Shaping an antibody against a bacterial primase/polymerase domain

A tryptophan sits in a strand of the target, the bifunctional N-terminal domain of a bacterial DNA primase/polymerase protein, amid a patch of aromatic and aliphatic side chains. Nearby loops offer polar groups and exposed backbone. The binder facing this site is an antibody Fv with a heavy chain (HC) and a light chain (LC).

The target sequence: MKSFLLNRNNKPIVLWGLIPQGTFFEGKIPEDYRLAVAPSSNMIVIDVDVKDNKNGFNHIPEPLLIELNNTFNYQTKSGGRHYWLVYTGDKTLLNRATKYGIDLRIGHKGNNCGGYVKYYHDKDIRECIHLINDSSSQLNKWIETLFT

The starting design: VH: DVQLQESGPSLVKPSQTLSLTCSVTGDSSFLPESSWIRKFPGNRLEYMGYVFFFRLRYYNPSLKSRISITRDTSKNQYYLDLNSVTTEDTATYYCANNMYKYWGQGTLVTVSA VL: DIVLTQSPATLSVTPGNSVSLSCRASQSVGNRFHWYQQKSHESPRLLIKYASRLVSGIPSRFSGSGSGTDFTLSINSVETEDFGMYFCQQNYKKQQTFGGGTKLEIK

Predicted starting complex, target first:
Amino acid sequence: MKSFLLNRNNKPIVLWGLIPQGTFFEGKIPEDYRLAVAPSSNMIVIDVDVKDNKNGFNHIPEPLLIELNNTFNYQTKSGGRHYWLVYTGDKTLLNRATKYGIDLRIGHKGNNCGGYVKYYHDKDIRECIHLINDSSSQLNKWIETLFT
Amino acid sequence: DVQLQESGPSLVKPSQTLSLTCSVTGDSSFLPESSWIRKFPGNRLEYMGYVFFFRLRYYNPSLKSRISITRDTSKNQYYLDLNSVTTEDTATYYCANNMYKYWGQGTLVTVSA
Amino acid sequence: DIVLTQSPATLSVTPGNSVSLSCRASQSVGNRFHWYQQKSHESPRLLIKYASRLVSGIPSRFSGSGSGTDFTLSINSVETEDFGMYFCQQNYKKQQTFGGGTKLEIK
């Protein structure tokens, strides 16, 4: 994993692909800038959105949502949630959005650049009691249905 | 693979600060948390705390304000500082990460006058 | 604090026999529960994660079961290399805790 700044236009201020893994920005974040965090190659972020008449939570089977609530997660600025996981499946996943308001961000693998998420320092992140979990085989099947 | 190694003094006097370094080698791209764990005489393990990405730190309440865990990513190192030690802080100290898949070898620290 | 109580404290076994080690949590930890082996003069080794998931590279004679508060580590046909300490651990809360350990020794 690594972190870097986005400017007020949501553009990385550095060539973030060149930042060494394990490098985290620790300084003061300038006004209107944001922290970006890129997952490791074995990690994913499930971004569930709840805006524009979409509710991504309506498309997650309840047993899987219980599992997601037991990994590192926090509310986003728009009222959705980011769920961080170590992906234990063997499929090549796509860094993409769905029409259901569920997006996937993956780490860099081979020729797949991967992605990053915006991080907003807020109370919900500080109060999360869970560390990052491995995904179960049941969760993997659901992820793979949406993102392969 | 990732390899961790603790370094620091093996003997510390009471009331001093215990300072340890964990050096990380190999593929460090998978280090979501950087943790310290100690093992007392008699085989009791105690989780001391972590530094996590997203600027999160957690310290065991039993250690209160005596503990600090910091990281220098440019050196691939993270650190433990334990202030005002007593003989009760005599233990083997481990650094660990990646949900404790990776552990250092451990370093015995004796607190003695 | 979540207290993990391991039993028995010591378990003597002849190689080739099977054993079960118990760990009980003072409150539910779901599946945020893990097992470690520690041999003399070695660091702890993660065996089982999330109650029942065998870690890559760990022999299949090790298995874990349970959820909530009652957890079991099973070793089918103990080998001479399996003797040592076994610890349970929860990371359900930030204040992570370990069990007191079970010593597996040769009979």
């Amino acid at each position: 994993m690594k972190s870097f700044l986005l400017n007020r236009n949501n553009k990385p201020i550095v060539l973030w692909g060149l930042i060494p893994q394990g490098t985290f920005f620790e300084g003061k974040i300038p006004e209107d800038y944001r922290l970006a965090v890129a997952p490791s190659s074995n990690m994913i972020v499930i971004d569930v959105d709840v805006k524009d008449n979409k509710n991504g939570f309506n498309h997650i089977p309840e047993p899987l949502l219980i599992e997601l609530n037991n990994t590192f997660n926090y509310q986003t600025k728009s009222g959705g949630r980011h769920y961080w996981l170590v992906y234990t499946g063997d499929k090549t996943l796509l860094n993409r959005a769905t029409k259901y308001g569920i997006d996937l961000r993956i780490g860099h693998k081979g020729n797949n650049c991967g992605g990053y998420v915006k991080y907003y320092h807020d109370k919900d992140i500080r109060e999360c009691i869970h560390l990052i979990n491995d995904s179960s085989s049941q969760l993997n099947k659901w992820i793979e249905t949406l993102f392969t | 693979d990732v390899q961790l190694q603790e370094s620091g003094p093996s003997l510390v006097k009471p009331s001093q600060t215990l300072s340890l370094t964990c050096s990380v080698t190999g593929d460090s791209s998978f280090l979501p948390e950087s943790s310290w764990i100690r093992k007392f005489p008699g085989n009791r393990l105690e989780y001391m705390g972590y530094v996590f990405f997203f600027r999160l730190r957690y310290y065991n309440p039993s250690l209160k304000s005596r503990i600090s865990i910091t990281r220098d990513t440019s050196k691939n190192q993270y650190y433990l500082d334990l202030n005002s030690v007593t003989t009760e802080d005599t233990a083997t100290y481990y650094c660990a990460n990646n949900m404790y898949k990776y552990w250092g070898q451990g370093t015995l620290v004796t607190v003695s006058a | 604090d979540i207290v993990l109580t391991q039993s028995p404290a010591t378990l003597s076994v002849t190689p080739g026999n099977s054993v079960s080690l118990s760990c009980r949590a003072s409150q539910s930890v779901g599946n945020r529960f893990h097992w470690y082996q520690q041999k003399s003069h070695e660091s702890p080794r993660l065996l089982i994660k999330y109650a029942s998931r065998l870690v890559s590279g760990i022999p299949s004679r090790f298995s874990g079961s349970g959820s909530g508060t009652d957890f079991t580590l099973s070793i089918n046909s103990v080998e001479t290399e399996d003797f040592g300490m076994y610890f349970c651990q929860q990371n359900y809360k930030k204040q992570q805790t370990f069990g007191g350990g079970t010593k597996l020794e040769i009979k």

Binder residues carry HC or LC and are numbered sequentially along each chain, not by an antibody scheme; all other residues are the target's. Each trial modifies the template, the best design so far. Every structure and outcome here is a model's prediction, untested by experiment.

The first trial is HC F30Y + HC F52Y + HC F53W + LC Y92M, which in this binder is predicted to reduce binding. In CDR-H2, HC Phe53 nestles against Met1, Phe24, Val37, Trp84 and Ile132, whereas tryptophan keeps only Met1 and Trp84. HC Tyr52 loses Phe72 and Ile132, LC Met92 loses Ile129 and His130, and HC Tyr30 packs as before. Larger rings may fit this patch poorly, but no replacement can be blamed individually.

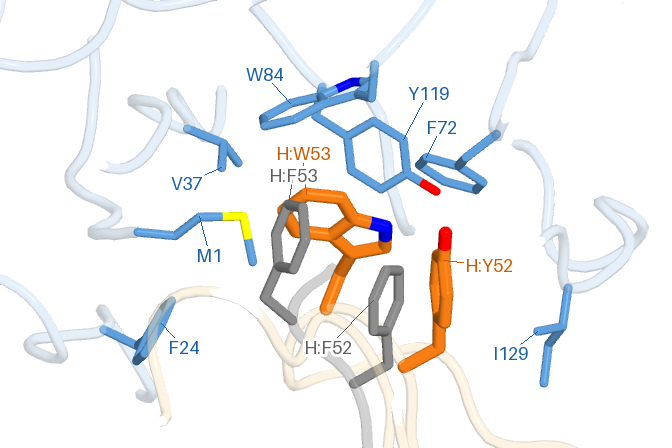
HC F53W + HC F52Y near Phe24, Phe72 and Trp84, with old side chains gray, new ones orange and target residues blue. Throughout, dashed lines are the polar contacts of just the one model drawn; a bond that most other predictions lack is treated as absent in the text.

Versus the template, the HC F54V + LC R32L + LC K49Y + LC Y92L variant is predicted to be a far weaker binder. Its placement is too uncertain to read new contacts. The replacements remove the HC Phe54 ring from Val37, Phe72, Trp84 and Tyr119, the LC Lys49 salt bridge to Asp134, the LC Arg32 hydrogen bonds to Asn70 and Asn133, and the LC Tyr92 ring. Losing packing and polar anchors together is plausibly too much.

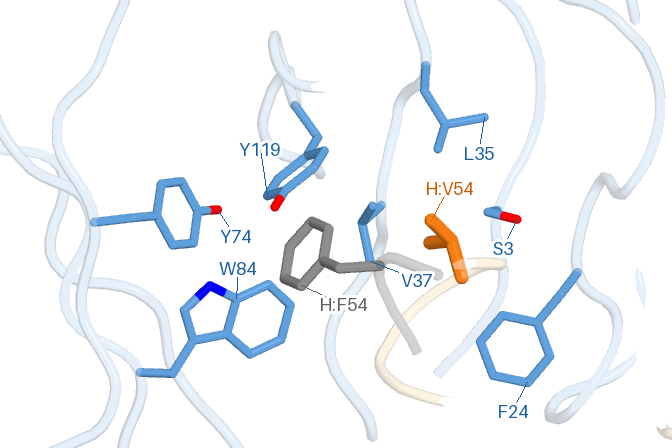
HC F54V beside Val37, Trp84 and Tyr119.

Under HC S29D + HC F30N + LC R32N + LC K94R, the interface is expected to become neither stronger nor weaker. HC Asp29 keeps a backbone hydrogen bond to Ser40 but drops Met1, while HC Asn30 and LC Arg94 only graze the target. LC Asn32 hydrogen-bonds to His130, and LC Lys49 takes over from LC Tyr50 in bonding to Asn133. Gains and losses seem to cancel, and the template stays.

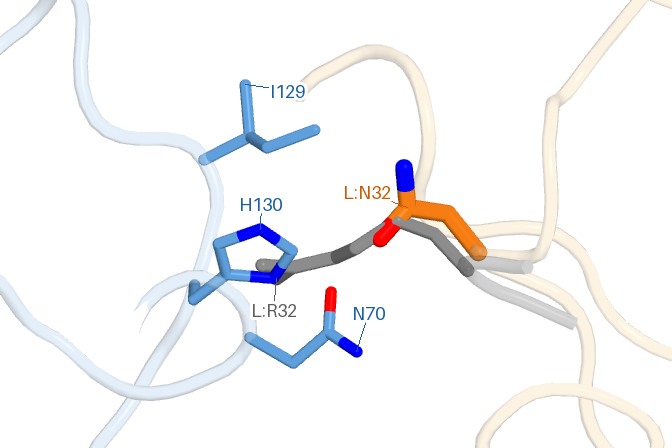
LC R32N near Asn70 and His130, with the old binder overlaid on the new pose.

The HC S29L + HC F53I + LC Y50S + LC K94M variant may well, by prediction, bind as tightly as the template. HC Ile53 retains only Met1 and Phe24, LC Met94 rests against Arg126, and the hydrogen bonds from HC 29, LC 50 and LC 94 disappear. However, the binder shifts, bringing HC Pro32 to Met1, HC Phe52 to Ile125 and HC Met99 to Phe72. That fresh hydrophobic packing may compensate.

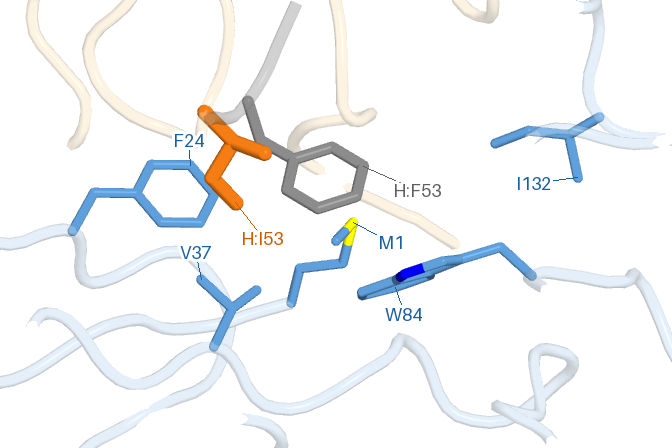
HC F53I among Met1, Phe24, Val37 and Trp84.

After HC L56A, predicted binding to the target is reduced. This CDR-H2 leucine leans on Ile125 in a target helix, while alanine finds no lasting partner. A methyl group is probably too short to bridge the gap, so even a modest-looking hydrophobic contact can matter.

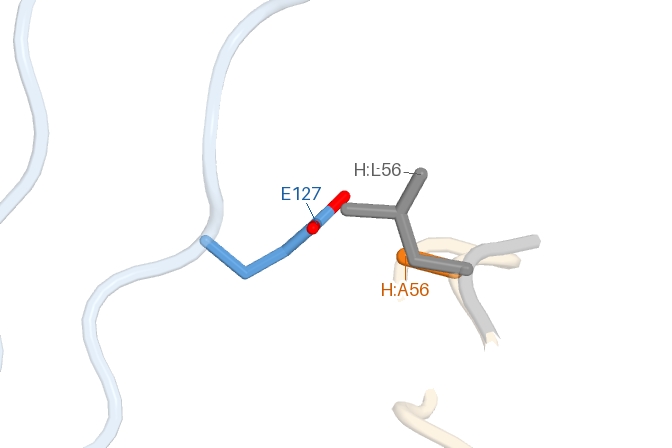
HC L56A near Glu127, with the old binder overlaid on the new pose.

Given HC S29E, the binder is modelled to engage the target about as before. This CDR-H1 position trades its backbone pairing with Met1 for packing against Gln21. The hydrogen bond to Ser40 survives, presumably because it uses the binder's backbone and needs no serine hydroxyl.

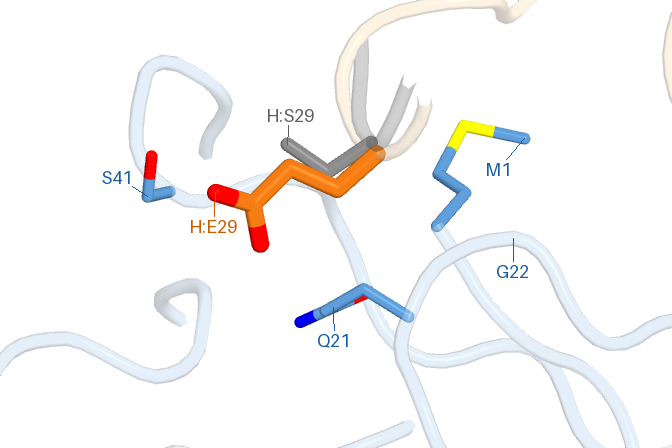
HC S29E beside Met1, Gln21 and Ser41.

In this binder, HC S29T + HC P32L + HC F53D + LC K94F sharply reduces predicted binding. No reliable arrangement of the complex emerges. Aspartate at HC 53 would put a charge into the greasy patch around Trp84, a likely penalty. Yet the trial also replaces HC Pro32, which lies against Met43 and Ile132, and LC Lys94, which bonds to the Arg126 backbone, so the cause remains open.

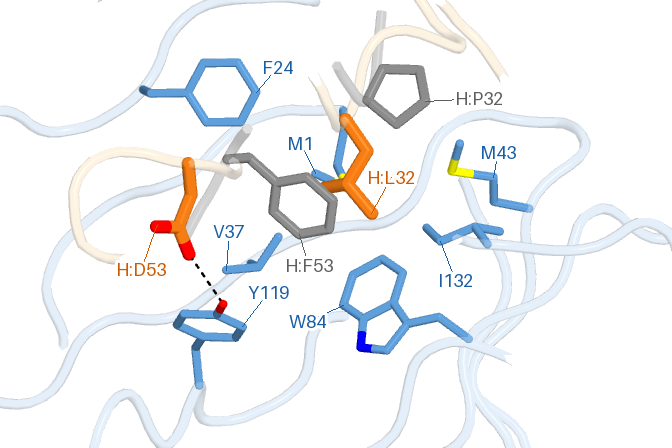
HC F53D + HC P32L near Phe24, Met43, Trp84 and Ile132.

Against the template, HC S29Q + HC R55K + LC Y50E + LC R53H is computed to be the weaker binder. HC Arg55 lies along Glu26 and Ile29 and bonds to the Gly27 backbone, whereas lysine merely brushes Gly27. LC His53 gives up Ser135 and Ser136, and LC Glu50 holds Asn133 but loses the Asp134 backbone. HC Gln29 swaps Met1 for Ser41. The arginines' long reach to target backbone may be part of what is missed.

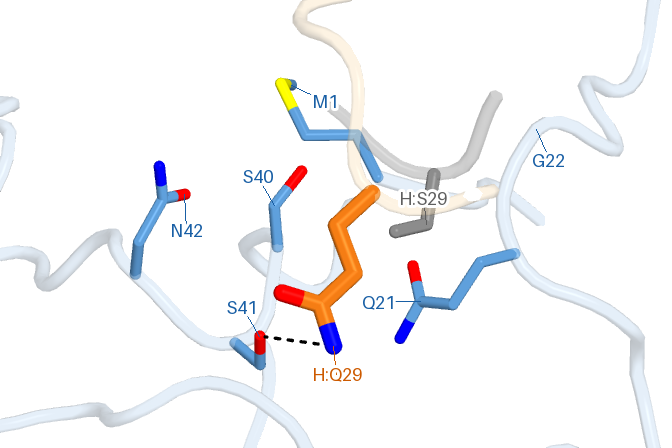
HC S29Q next to Met1, Ser40 and Ser41.

With HC S29E + HC Y50H + HC M99F + LC Y92R, the modelled interface is about as strong as before. HC Phe99 in CDR-H3 settles against Ile132 and HC Glu29 reaches Gln21 and Ser41, but HC His50 nearly lets go of Leu131. LC Arg92 exchanges ring packing for a backbone hydrogen bond to His130. These look like even trades, and the starting design remains the template.

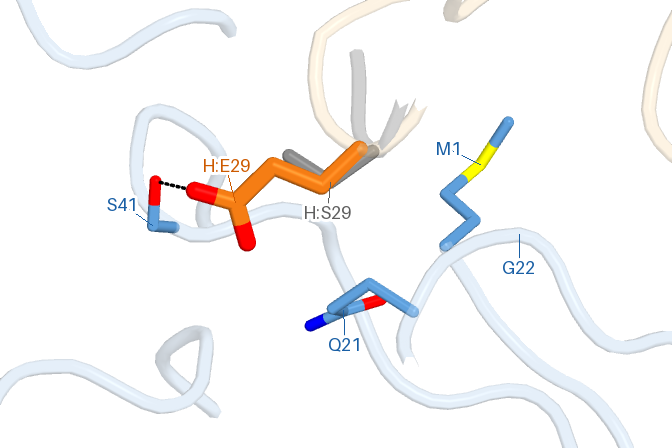
HC S29E with Gln21, Gly22 and Ser41.

Taken alone, HC E33Y is predicted to bind the target more tightly than the template. The CDR-H1 glutamate has no stable partner, whereas tyrosine lies against Leu131 and Ile132 and hydrogen-bonds to the Ile132 backbone. A ring tipped with a hydroxyl seems well matched to hydrophobic side chains beside exposed backbone. Nearby, LC Tyr92 gains a backbone bond to His130, LC Lys93 meets Ile129, and LC Lys94 pairs backbones with Ile129. This variant becomes the template.

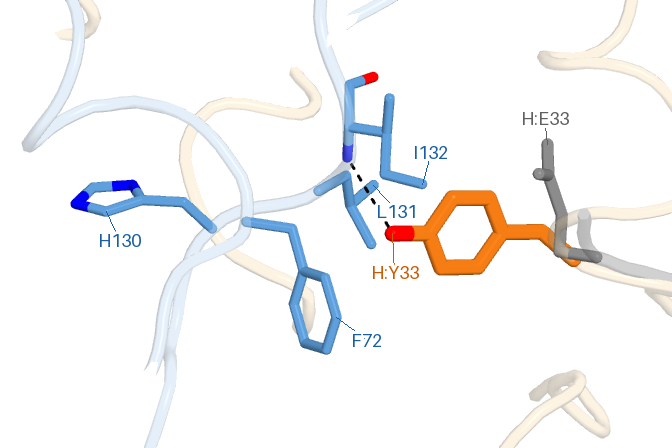
HC E33Y facing Leu131 and Ile132.

After HC L31I + HC Y33H + LC R32K + LC Y92A, expected binding is greatly reduced. HC His33 keeps Leu131 but loses Ile132, LC Ala92 leaves His130, and neighboring CDR-L3 contacts with Ile129 and Leu131 vanish. LC Lys32 bonds to the Asn70 backbone instead of Asn133, while HC 31 remains marginal. The combined loosening along Ile129 to Asn133 probably explains the drop.

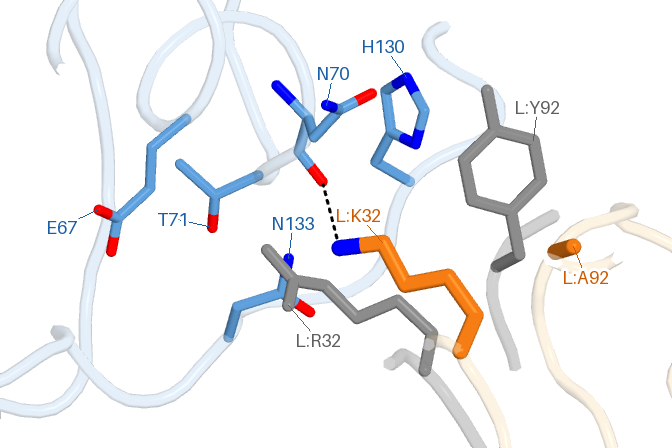
LC R32K + LC Y92A near Asn70, His130 and Asn133.

Carrying HC Y33D, the binder is predicted to bind the target far less readily. Aspartate keeps none of the tyrosine's contacts, and the antibody shifts: HC Pro32 leaves Met43, HC Tyr50 leaves Leu131 and HC Phe52 leaves Ile132. New LC hydrogen bonds to His130 and Asn70 apparently cannot make up for this. Like the original glutamate, this acid seems ill suited to a hydrophobic spot, and HC Tyr33 stays.

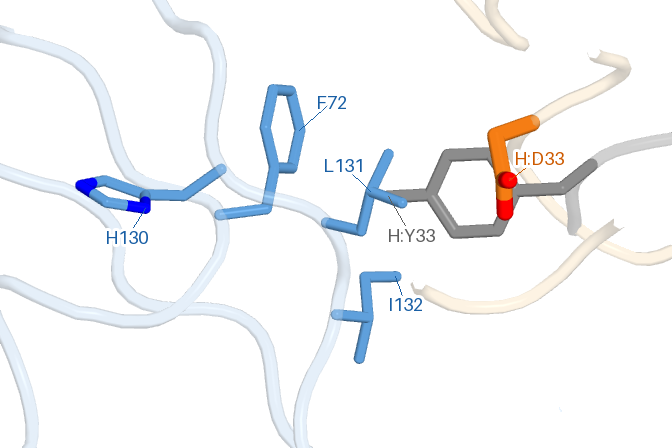
HC Y33D facing Phe72, Leu131 and Ile132.

In this binder, LC R32N boosts predicted binding. The CDR-L1 asparagine hydrogen-bonds to Asn133 as arginine does, though without the packing. Elsewhere, HC Ser29 pairs backbones with Met1 and HC Phe30 gains contact with Ser41. The local contacts do not really explain the improvement. LC Asn32 joins HC Tyr33 in the template.

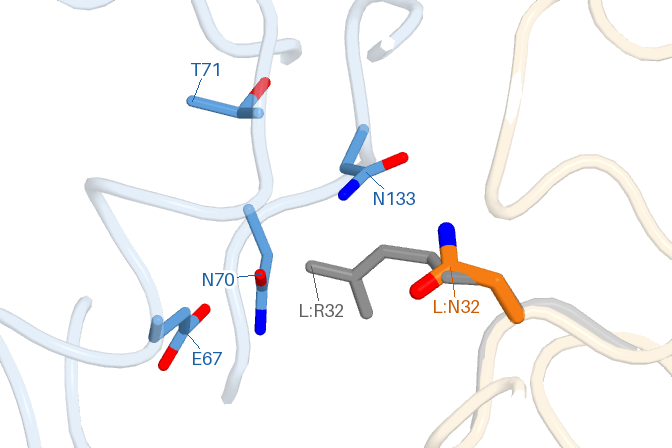
LC R32N beside Asn70 and Asn133.

Versus that template, the HC S29D + HC F30N + LC Y92L + LC K94R variant is predicted to be the stronger binder. HC Asp29 hydrogen-bonds to the backbone of Met1 and Ser41. Where phenylalanine only packs, HC Asn30 bonds to the backbone of Ser41 and Asn42 and to the Ser41 side chain. LC Leu92 keeps His130 and adds Asn70. LC Arg94 preserves the lysine's bonds, adds the Cys128 backbone, and stretches along Glu127, Cys128, Ile129 and Leu131. All four replacements are kept, with no way to divide the credit. Three of them, together with LC R32N, made little difference in the third trial, which suggests that their value depends on HC Tyr33, LC Leu92 or both.

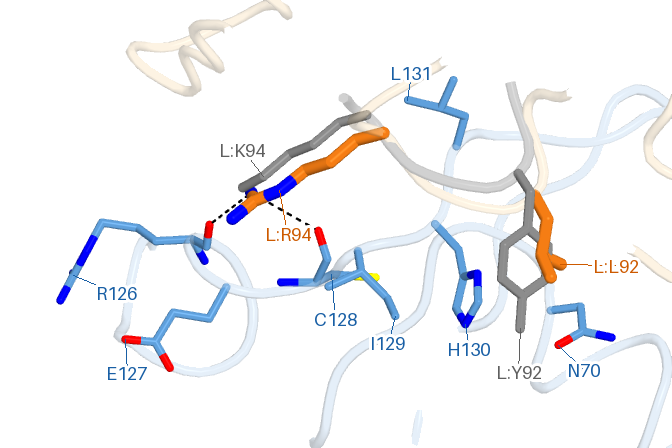
LC K94R + LC Y92L with Asn70 and the stretch from Arg126 to Leu131.

The best design overall is HC S29D + HC F30N + HC E33Y + LC R32N + LC Y92L + LC K94R. It is predicted to bind far better than the start, with a confidently modelled interface.

Its sequence: VH: DVQLQESGPSLVKPSQTLSLTCSVTGDSDNLPYSSWIRKFPGNRLEYMGYVFFFRLRYYNPSLKSRISITRDTSKNQYYLDLNSVTTEDTATYYCANNMYKYWGQGTLVTVSA VL: DIVLTQSPATLSVTPGNSVSLSCRASQSVGNNFHWYQQKSHESPRLLIKYASRLVSGIPSRFSGSGSGTDFTLSINSVETEDFGMYFCQQNLKRQQTFGGGTKLEIK

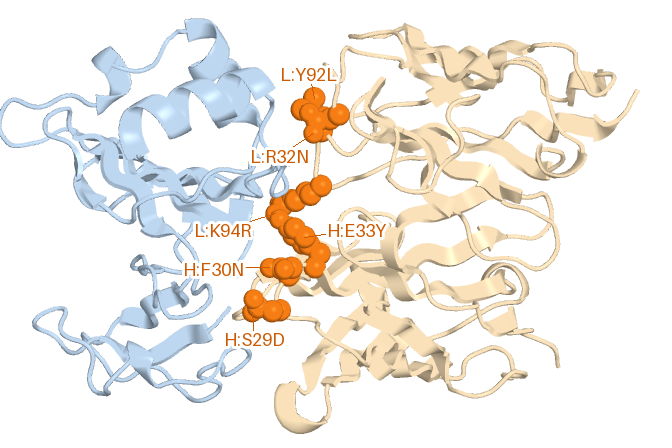
The whole final complex, with the target pale blue, the binder pale orange and side chains that differ from the start as orange spheres.

For this target, the predictions favor a hydrophobic center bordered by hydrogen bonds to backbone. Phenylalanines at HC 52, 53 and 54 cover the patch around Val37, Phe72 and Trp84, although isoleucine at HC 53 is tolerated in one combination. Single replacements give the clearest support to tyrosine at HC 33 against Leu131 and Ile132, leucine over alanine at HC 56, and asparagine over arginine at LC 32. Around the rim, the favored combination has short polar residues at HC 29 and 30, leucine at LC 92 and arginine at LC 94, while retaining HC Arg55, LC Tyr50, LC Arg53 and the LC Lys49 salt bridge.

The predictions disfavor an acid at HC 33 and a truncated side chain at HC 56. More tentatively, since the evidence comes from grouped replacements, they argue against a charge at HC 53, bulkier rings at HC 52 and 53, a smaller residue at HC 54, and removing several polar anchors at once.